# Mutations in a minibinder against a 4,5-dioxygenase

The target was a 4,5-dioxygenase from Pseudomonadota.

Target sequence: MIMCAGIPPAAHAQATGGNIHPMFDDPENVGTITAWHAHVYFDQESRATAAWLRERVAEHHPAARFGHWHEVKVGPHPGPMYQIAFTSGDAALLIPFLALNRRGLTILVHPDTGRPRADHLEHALWMGAVLPLDAAALVERPK

Starting binder sequence: RLMTAAEWQVKYEGVEQRLEAATQRVEAAGGSDSYAALRVDSFNIMQELNETYMALGDAKRREQ

Predicted structure:
């Protein structure tokens, strides 16, 4: 976290050629979020719990969409998991539902802004533990 | 025109096979110089698999 100092008006204008520190830029626009993802992590012992939760989400949040059930680690994820995709409009109901019903499972929630590295590492919300994502898999390269 | 569930099923199965192969290549690479590139490739395929699975689900709901 970068400490914020008082900002005289003339200093801000004078810094335009020398770059302003990014933490004082205008807030990013939440309108860039095209989806939200939740990743529900499990292992052999908690697999049944993760399956139970998936069915409860399907029953109580029918607009949520489920990705493939991954039995082995894929991409940046350190173990088995499945993805839930949902909208910003559903987030106010689904995120508390997950928090209350995760039954000890670890869940990563992040937006999709088109910047996967930032979304997983900077914009992440963790329930339970913070797991070691494989950052080598996360690249912000332009398309 | 929207793809049918049957068409999405074929695409999904193809992506699933590609992800399995990419996963095996990452596992075989270990600490080699190619490891990072293989991880990026497997992540991109994983994203495609999840999107394809969701599209398959959407198509099934439209047809039922």
């Amino acid at each position: 976290m970068i400490m914020c100092a008082g900002i005289p008006p003339a200093a801000h204008a004078q810094a335009t050629g020398g770059n302003i520190h990014p933490m004082f830029d205008d807030p990013e626009n939440v309108g860039t979020i095209t989806a939200w993802h939740a990743h529900v992590y499990f292992d052999q012992e908690s697999r049944a719990t993760a399956a139970w939760l998936r069915e409860r989400v399907a029953e109580h949040h029918p607009a949520a969409r489920f990705g493939h059930w991954h039995e082995v680690k894929v991409g940046p994820h350190p173990g088995p998991m499945y993805q839930i995709a949902f909208t910003s409009g559903d987030a106010a109901l689904l995120i508390p539902f997950l928090a209350l019903n995760r039954r000890g499972l670890t869940i990563l929630v992040h937006p999709d802004t088109g910047r996967p590295r930032a979304d997983h590492l900077e914009h992440a919300l963790w329930m339970g533990a913070v797991l070691p994502l494989d950052a080598a898999a996360l690249v912000e390269r332009p398309k | 025109r929207l793809m049918t569930a049957a068409e999405w099923q074929v695409k999904y199965e193809g992506v699933e096979q590609r992800l399995e192969a990419a996963t095996q290549r990452v596992e075989a690479a270990g600490g080699s110089d190619s490891y990072a590139a293989l991880r990026v490739d497997s992540f991109n395929i994983m994203q495609e698999l999840n999107e394809t699975y969701m599209a398959l689900g959407d198509a099934k709901r439209r047809e039922q």

None of these binders was made or assayed, and all structures and outcomes are computed predictions.

## Asn50Asp

Asn50Asp was predicted to be strongly beneficial, and this design became the incumbent. Asn50, on the binder's second helix, had rested against target Gly67 and hydrogen-bonded to His70 and the backbone of His68. Aspartate kept those interactions, added a hydrogen bond to target Gln83, and packed against both His70 and Gln83. Its carboxylate, a strong hydrogen-bond acceptor, probably suited this polar site better than an amide, outweighing a lost contact between binder Phe43 and target Pro116.

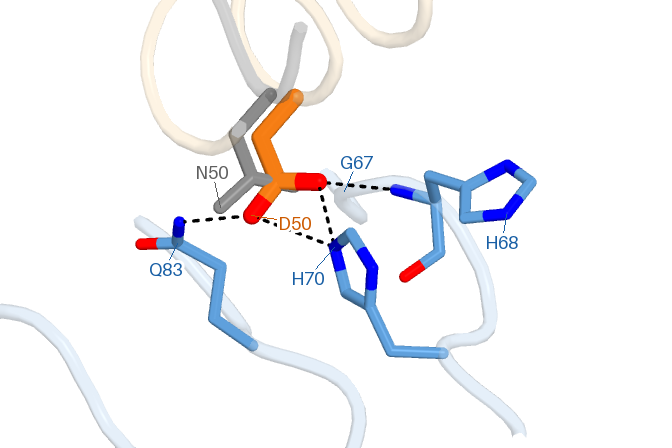
Asn50Asp, with the old side chain in gray, the new one in orange, and target Gly67, His68, His70 and Gln83 in blue. Throughout, dashed lines are the polar contacts of just the one model drawn; the description keeps to bonds found in a majority of the models.

## Ala36Gly + Arg39Tyr

With Ala36Gly + Arg39Tyr, the design was less likely to bind, by the model. On the second helix, Ala36 had only grazed target Ala136, and glycine made no lasting contact. Tyr39 preserved arginine's hydrogen bond to the backbone of target Gly75 and packed more widely, but replaced a salt bridge to Asp134 with a hydrogen bond. Either the ring or glycine's tendency to loosen helices could have been responsible.

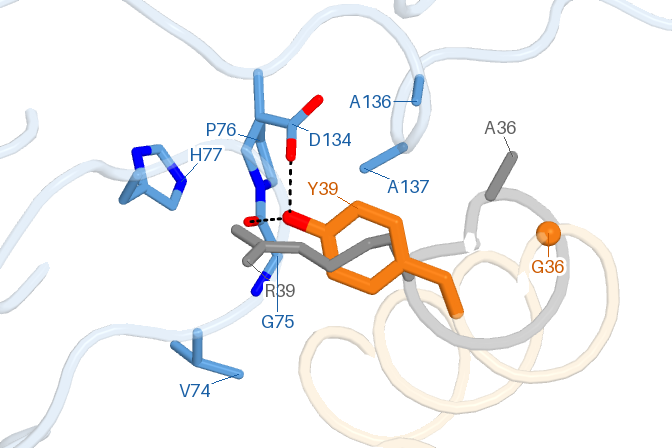
Ala36Gly + Arg39Tyr near target Gly75, Asp134, Ala136 and Ala137.

## Asp50Ser

Asp50Ser was predicted to be strongly deleterious. The model could not place this binder with confidence, so serine's contacts were unknown. Being shorter and uncharged, serine presumably could not reproduce aspartate's hydrogen bonds to target His70, Gln83 and the His68 backbone.

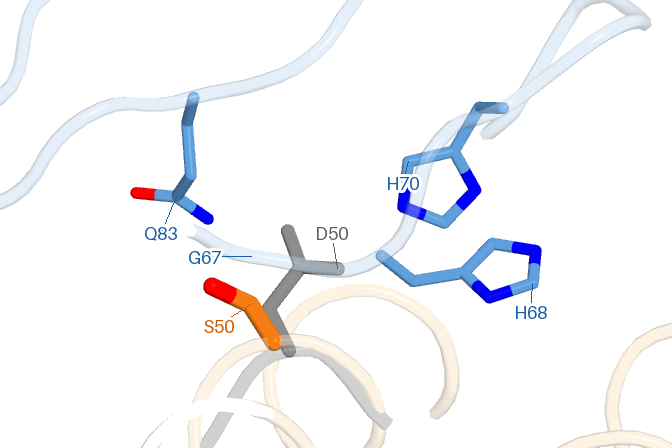
Asp50Ser, overlaid on the incumbent's pose, beside target Gly67, His68, His70 and Gln83.

## Tyr35Leu

The prediction for Tyr35Leu was neutral, and the incumbent stayed. Tyr35, early in the binder's second helix, had only brushed target Asp134, and leucine found no steady partner. Binder Arg39 also lost its hydrogen bond to the backbone of target Gly75, at no evident cost.

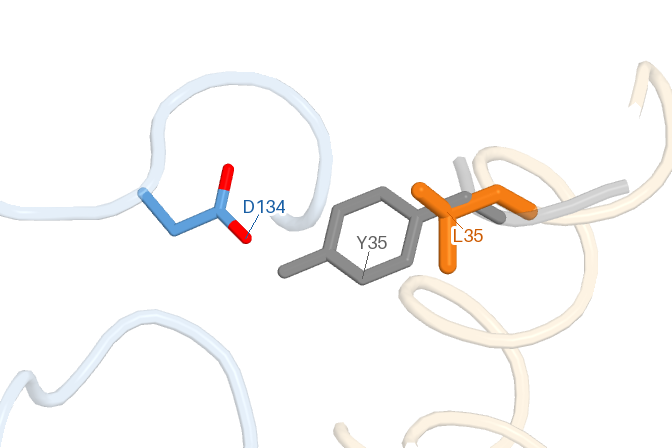
Tyr35Leu beside target Asp134.

## Tyr35His

Tyr35His left the design about as likely to bind, by the model, and was not kept. Like leucine, histidine failed to engage the target consistently. Since an aliphatic side chain and a polar ring both served, tyrosine's faint contact with target Asp134 seemed to matter little in this incumbent.

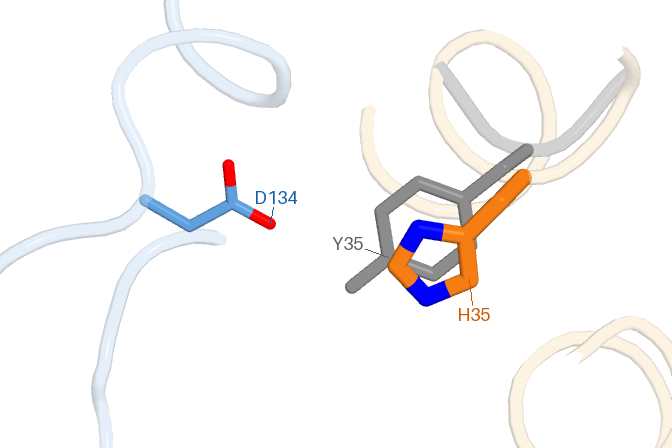
Tyr35His beside target Asp134.

## Glu16His + Asp50Ser

The model rated Glu16His + Asp50Ser far less likely to bind than the incumbent, and gave it no reliable pose. Glu16, on the binder's first helix, had made only marginal contact with target His68. Asp50Ser had already been strongly deleterious alone, so losing aspartate was a sufficient explanation; His16 did not rescue it.

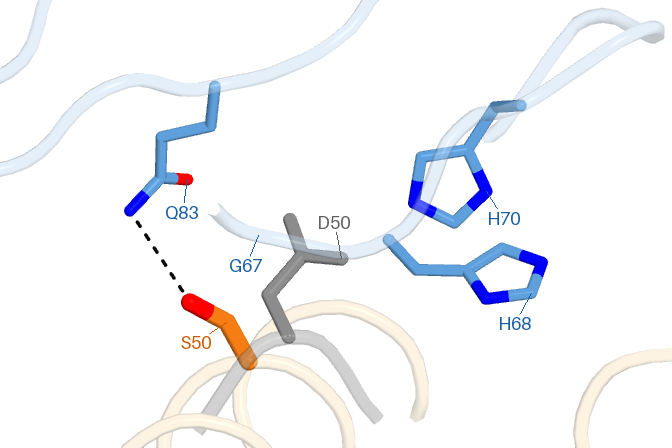
Asp50Ser with target Gly67, His68, His70 and Gln83.

## Tyr12Leu + Phe43Val

Tyr12Leu + Phe43Val was predicted to be deleterious. On the first helix, Leu12 gave up tyrosine's hydrogen bond to target His68 without a steady replacement. On the second, Phe43 had lain against target Gly75, Pro76, Ala137 and Leu138, and the smaller valine no longer reached Leu138. A large hydrophobic side chain plausibly fitted better between these loops, although the two losses could not be separated.

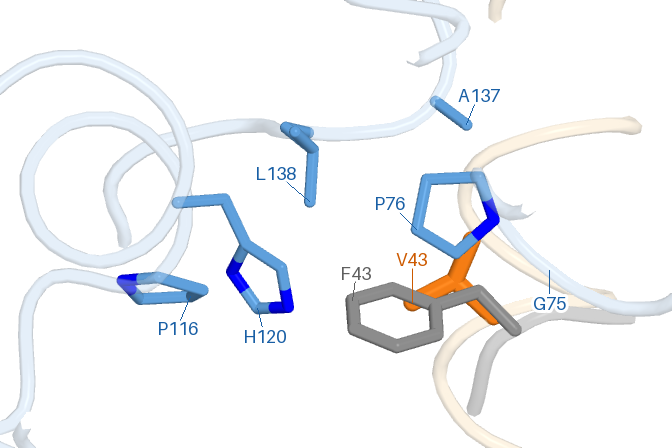
Phe43Val among target Gly75, Pro76, Pro116, His120, Ala137 and Leu138.

## Asp58Tyr

Asp58Tyr made the design far less likely to bind, by the model. Asp58, toward the end of the binder's second helix, had formed a salt bridge with target Arg65. Tyrosine hydrogen-bonded to that arginine and leaned against it, while binder Tyr35 and Arg39 gained contact with target Ala136. These additions apparently could not make up for the missing charge pair.

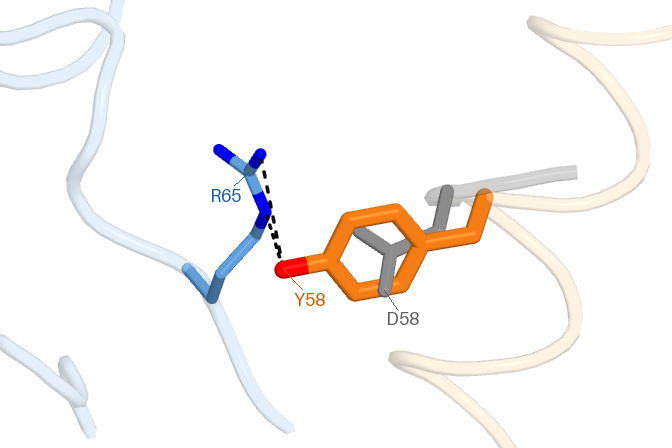
Asp58Tyr next to target Arg65.

## Asp58Phe

For Asp58Phe, the predicted effect was deleterious. Phenylalanine touched target Arg65 but, like tyrosine, could not form the salt bridge, which supported a preference for negative charge here. The contacts did not explain why it fared less badly than tyrosine.

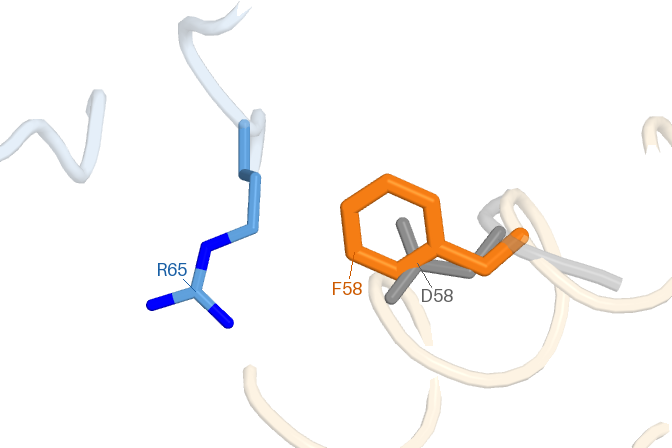
Asp58Phe next to target Arg65.

## Arg39Ala

Arg39Ala was predicted to be beneficial and joined Asn50Asp in the incumbent. Arginine had formed a salt bridge with target Asp134 and a hydrogen bond to the Gly75 backbone. Alanine retained only the packing against target Ala137, while binder Tyr35 gained contact with target Ala136.

The contacts alone did not readily explain the gain. Perhaps immobilizing a long, charged side chain and stripping away its water cost more than its bonds returned, whereas a small, helix-favoring alanine let this part of the binder settle against the target loop.

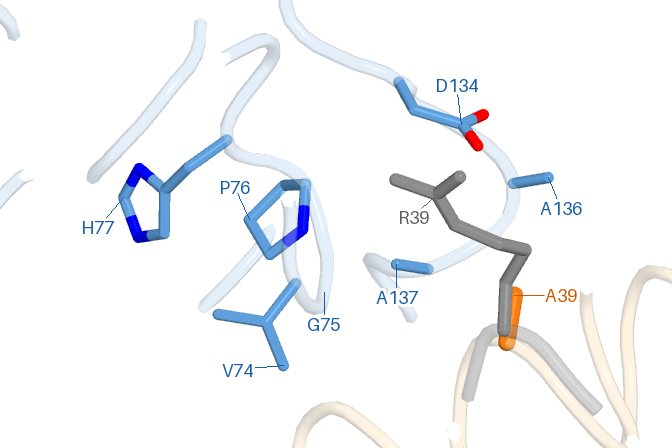
Arg39Ala near target Gly75, Asp134, Ala136 and Ala137.

## Met46Thr

Met46Thr came out neutral in the prediction, so methionine stayed. From the middle of the second helix, Met46 had touched target Val74 and His77; threonine reached only Val74. Meanwhile, binder Ser42 gained a hydrogen bond to the backbone of target Gly75, and binder Phe43 exchanged contact with target Gly75 for Pro116. These gains and losses may have cancelled.

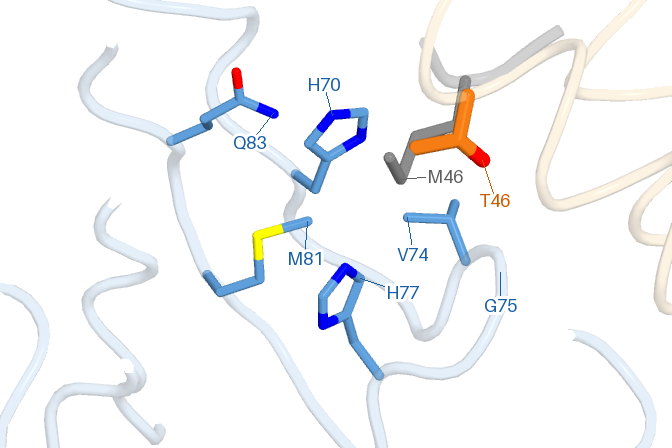
Met46Thr with target His70, Val74, Gly75, His77 and Met81.

## Tyr53Phe

By the model, Tyr53Phe made binding neither more nor less likely, and it was not carried forward. At this second-helix position, both rings lay along target Phe66, Gly67 and His68. The mutation removed only a hydroxyl group, which therefore appeared dispensable.

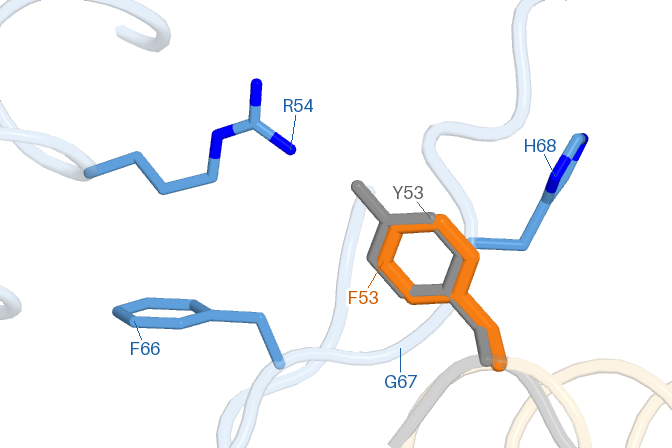
Tyr53Phe alongside target Arg54, Phe66, Gly67 and His68.

## Ala39Tyr

The predicted effect of Ala39Tyr was strongly deleterious. Where alanine had touched only target Ala137, tyrosine also packed against Gly75, Asp134 and Ala136, and hydrogen-bonded to Asp134 and the Gly75 backbone. Binder Met46 gained contact with target Met81 as well. However, binder Tyr35 lost its hydrogen bond to target Asp134 and its packing against Ala136, and binder Leu19 lost touch with target Val74.

The ring may have made its contacts by displacing its neighbors. As with arginine, a larger side chain here interacted more extensively than alanine yet fared worse.

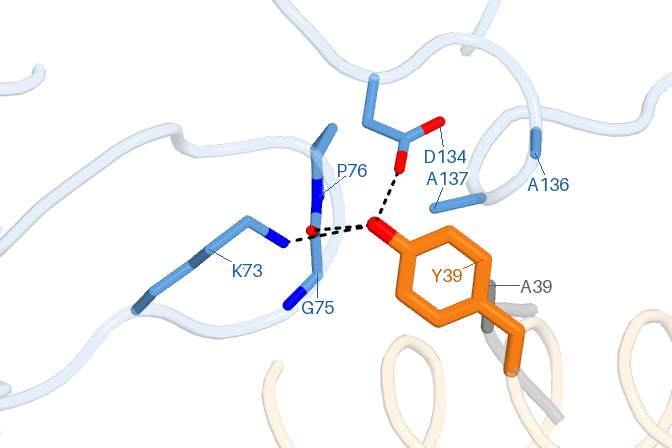
Ala39Tyr among target Gly75, Pro76, Asp134, Ala136 and Ala137.

## Glu16Gln + Asp50His

The design carrying Glu16Gln + Asp50His was far less likely to bind, by the model, and its placement on the target was uncertain. Binder Glu16 had been peripheral, so suspicion fell on position 50. Histidine can form hydrogen bonds, but it is bulkier than aspartate and lacks its negative charge, probably making it a poor partner for target His70 and Gln83.

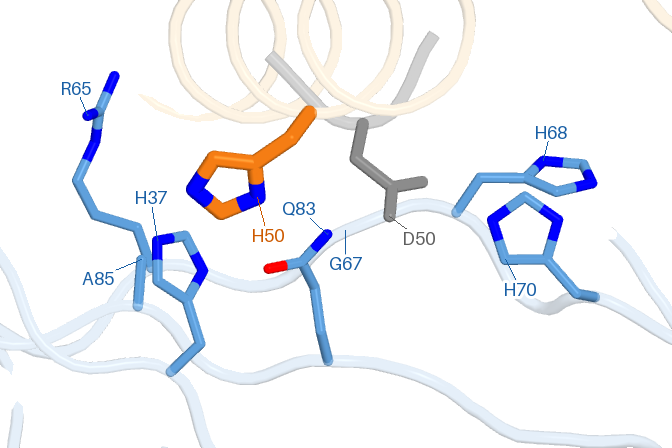
Asp50His, superimposed on the incumbent's pose, near target Gly67, His68, His70 and Gln83.

## Tyr53Gln

Tyr53Gln was predicted to be neutral, leaving the incumbent in place. Glutamine remained against target Gly67 and His68 but lost tyrosine's contact with Phe66. Binder position 53 evidently did not need an aromatic ring.

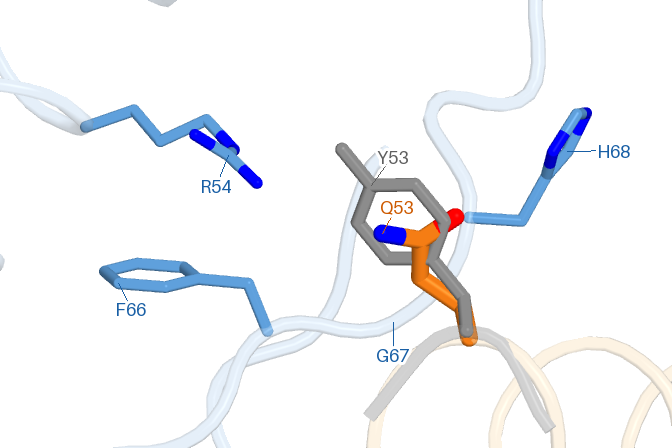
Tyr53Gln alongside target Arg54, Phe66, Gly67 and His68.

## Tyr35Leu + Ala39Leu

Together, Tyr35Leu + Ala39Leu were predicted to be deleterious. In this incumbent, Tyr35 hydrogen-bonded to target Asp134 and packed against Asp134 and Ala136, all of which Leu35 lost. Leu39 touched only target Ala137, as alanine had.

It was tempting to blame bulk at position 39, since Tyr35Leu had been neutral earlier. That result, however, came alongside binder Arg39, when Tyr35 scarcely met the target, so either mutation could have contributed here.

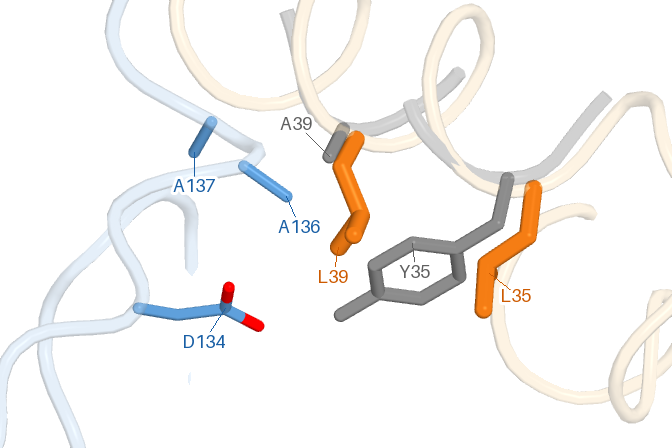
Tyr35Leu + Ala39Leu near target Asp134, Ala136 and Ala137.

## Tyr12Ser + Asp50Tyr

With Tyr12Ser + Asp50Tyr, the model judged binding far less likely and found no trustworthy pose. Both original residues had hydrogen-bonded to target His68, Asp50 through that residue's backbone. A large ring probably could not fit the site aspartate had occupied, although losing binder Tyr12 may have added to the penalty.

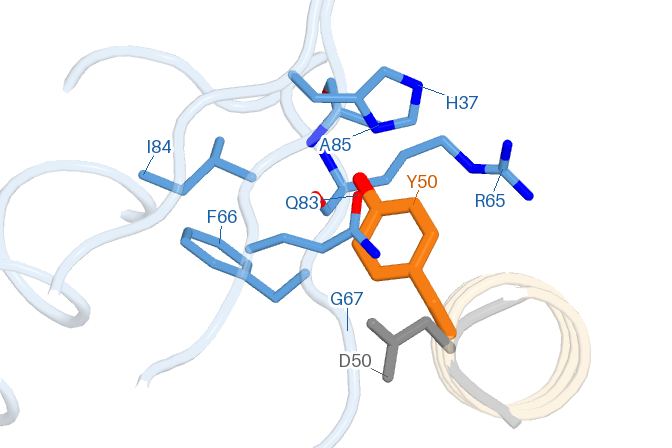
Asp50Tyr, overlaid on the incumbent's pose, near target Arg65, Phe66, Gly67, Gln83 and Ala85.

## Leu49Ile + Tyr53Asn

Leu49Ile + Tyr53Asn was predicted to be beneficial, and both mutations entered the incumbent. On the second helix, Ile49 packed against target His68 as leucine had. Asn53 stayed against target Gly67 and His68, and traded tyrosine's packing with Phe66 for hydrogen bonds to the backbone of Phe66 and Gly67.

Elsewhere, binder Thr23 replaced Leu19 against target Val74, binder Ser42 hydrogen-bonded to the backbone of target Gly75, and binder Met46 reached target Met81. Binder Asp50 stopped packing against target His70 but kept their hydrogen bond. Asparagine's short amide may have matched the target backbone in a way the longer glutamine had not, but neither mutation was tried alone, so the credit belonged to the pair.

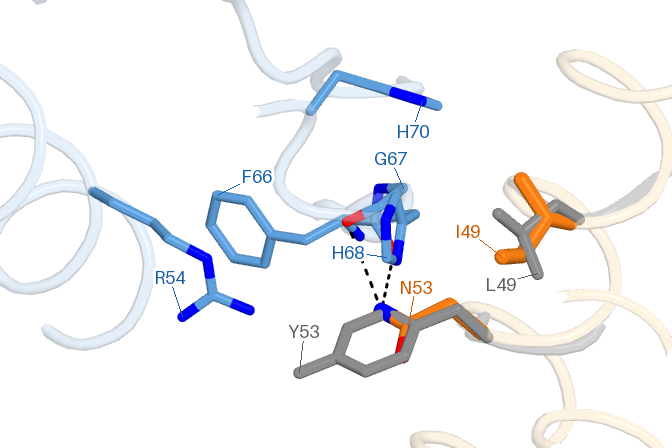
Leu49Ile + Tyr53Asn with target Phe66, Gly67, His68 and His70.

## Asn50Asp + Arg39Ala + Leu49Ile + Tyr53Asn

The best design overall combined these four mutations. By the model, it was far more likely to bind than the starting sequence, and its interface was predicted with confidence.

Its sequence: RLMTAAEWQVKYEGVEQRLEAATQRVEAAGGSDSYAALAVDSFNIMQEIDETNMALGDAKRREQ

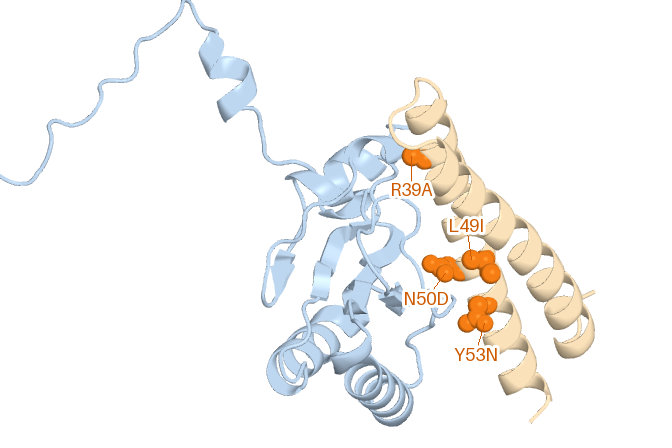
The whole complex, with the target in pale blue, the binder in pale orange, and the side chains changed from the start as orange spheres.

## What this target wants from a binder

The predictions favored, above all, aspartate at binder position 50, hydrogen-bonded to target His70, Gln83 and the His68 backbone. Asparagine was much poorer, and every design with serine, histidine or tyrosine there lacked a dependable pose. They also favored aspartate over aromatic rings at position 58, opposite target Arg65. Binder Arg61 lay close to that same arginine, a possible repulsion that no mutation probed.

At binder position 39, the predictions favored a small side chain. Alanine outperformed arginine and tyrosine, apparently leaving room for binder Tyr35 to meet target Asp134 and Ala136. Isoleucine at 49 with asparagine at 53 suited the target loop from Phe66 to His68, although position 53 also tolerated phenylalanine and glutamine.

Binder Tyr12 and Phe43 were best retained, on the evidence of their joint replacement, while position 46 accepted threonine. Binder Val40 and Met54 supplied further packing but were never varied. The changes to avoid, by the model, were removing either interface aspartate and adding bulk at position 39, even when the new side chain made more contacts.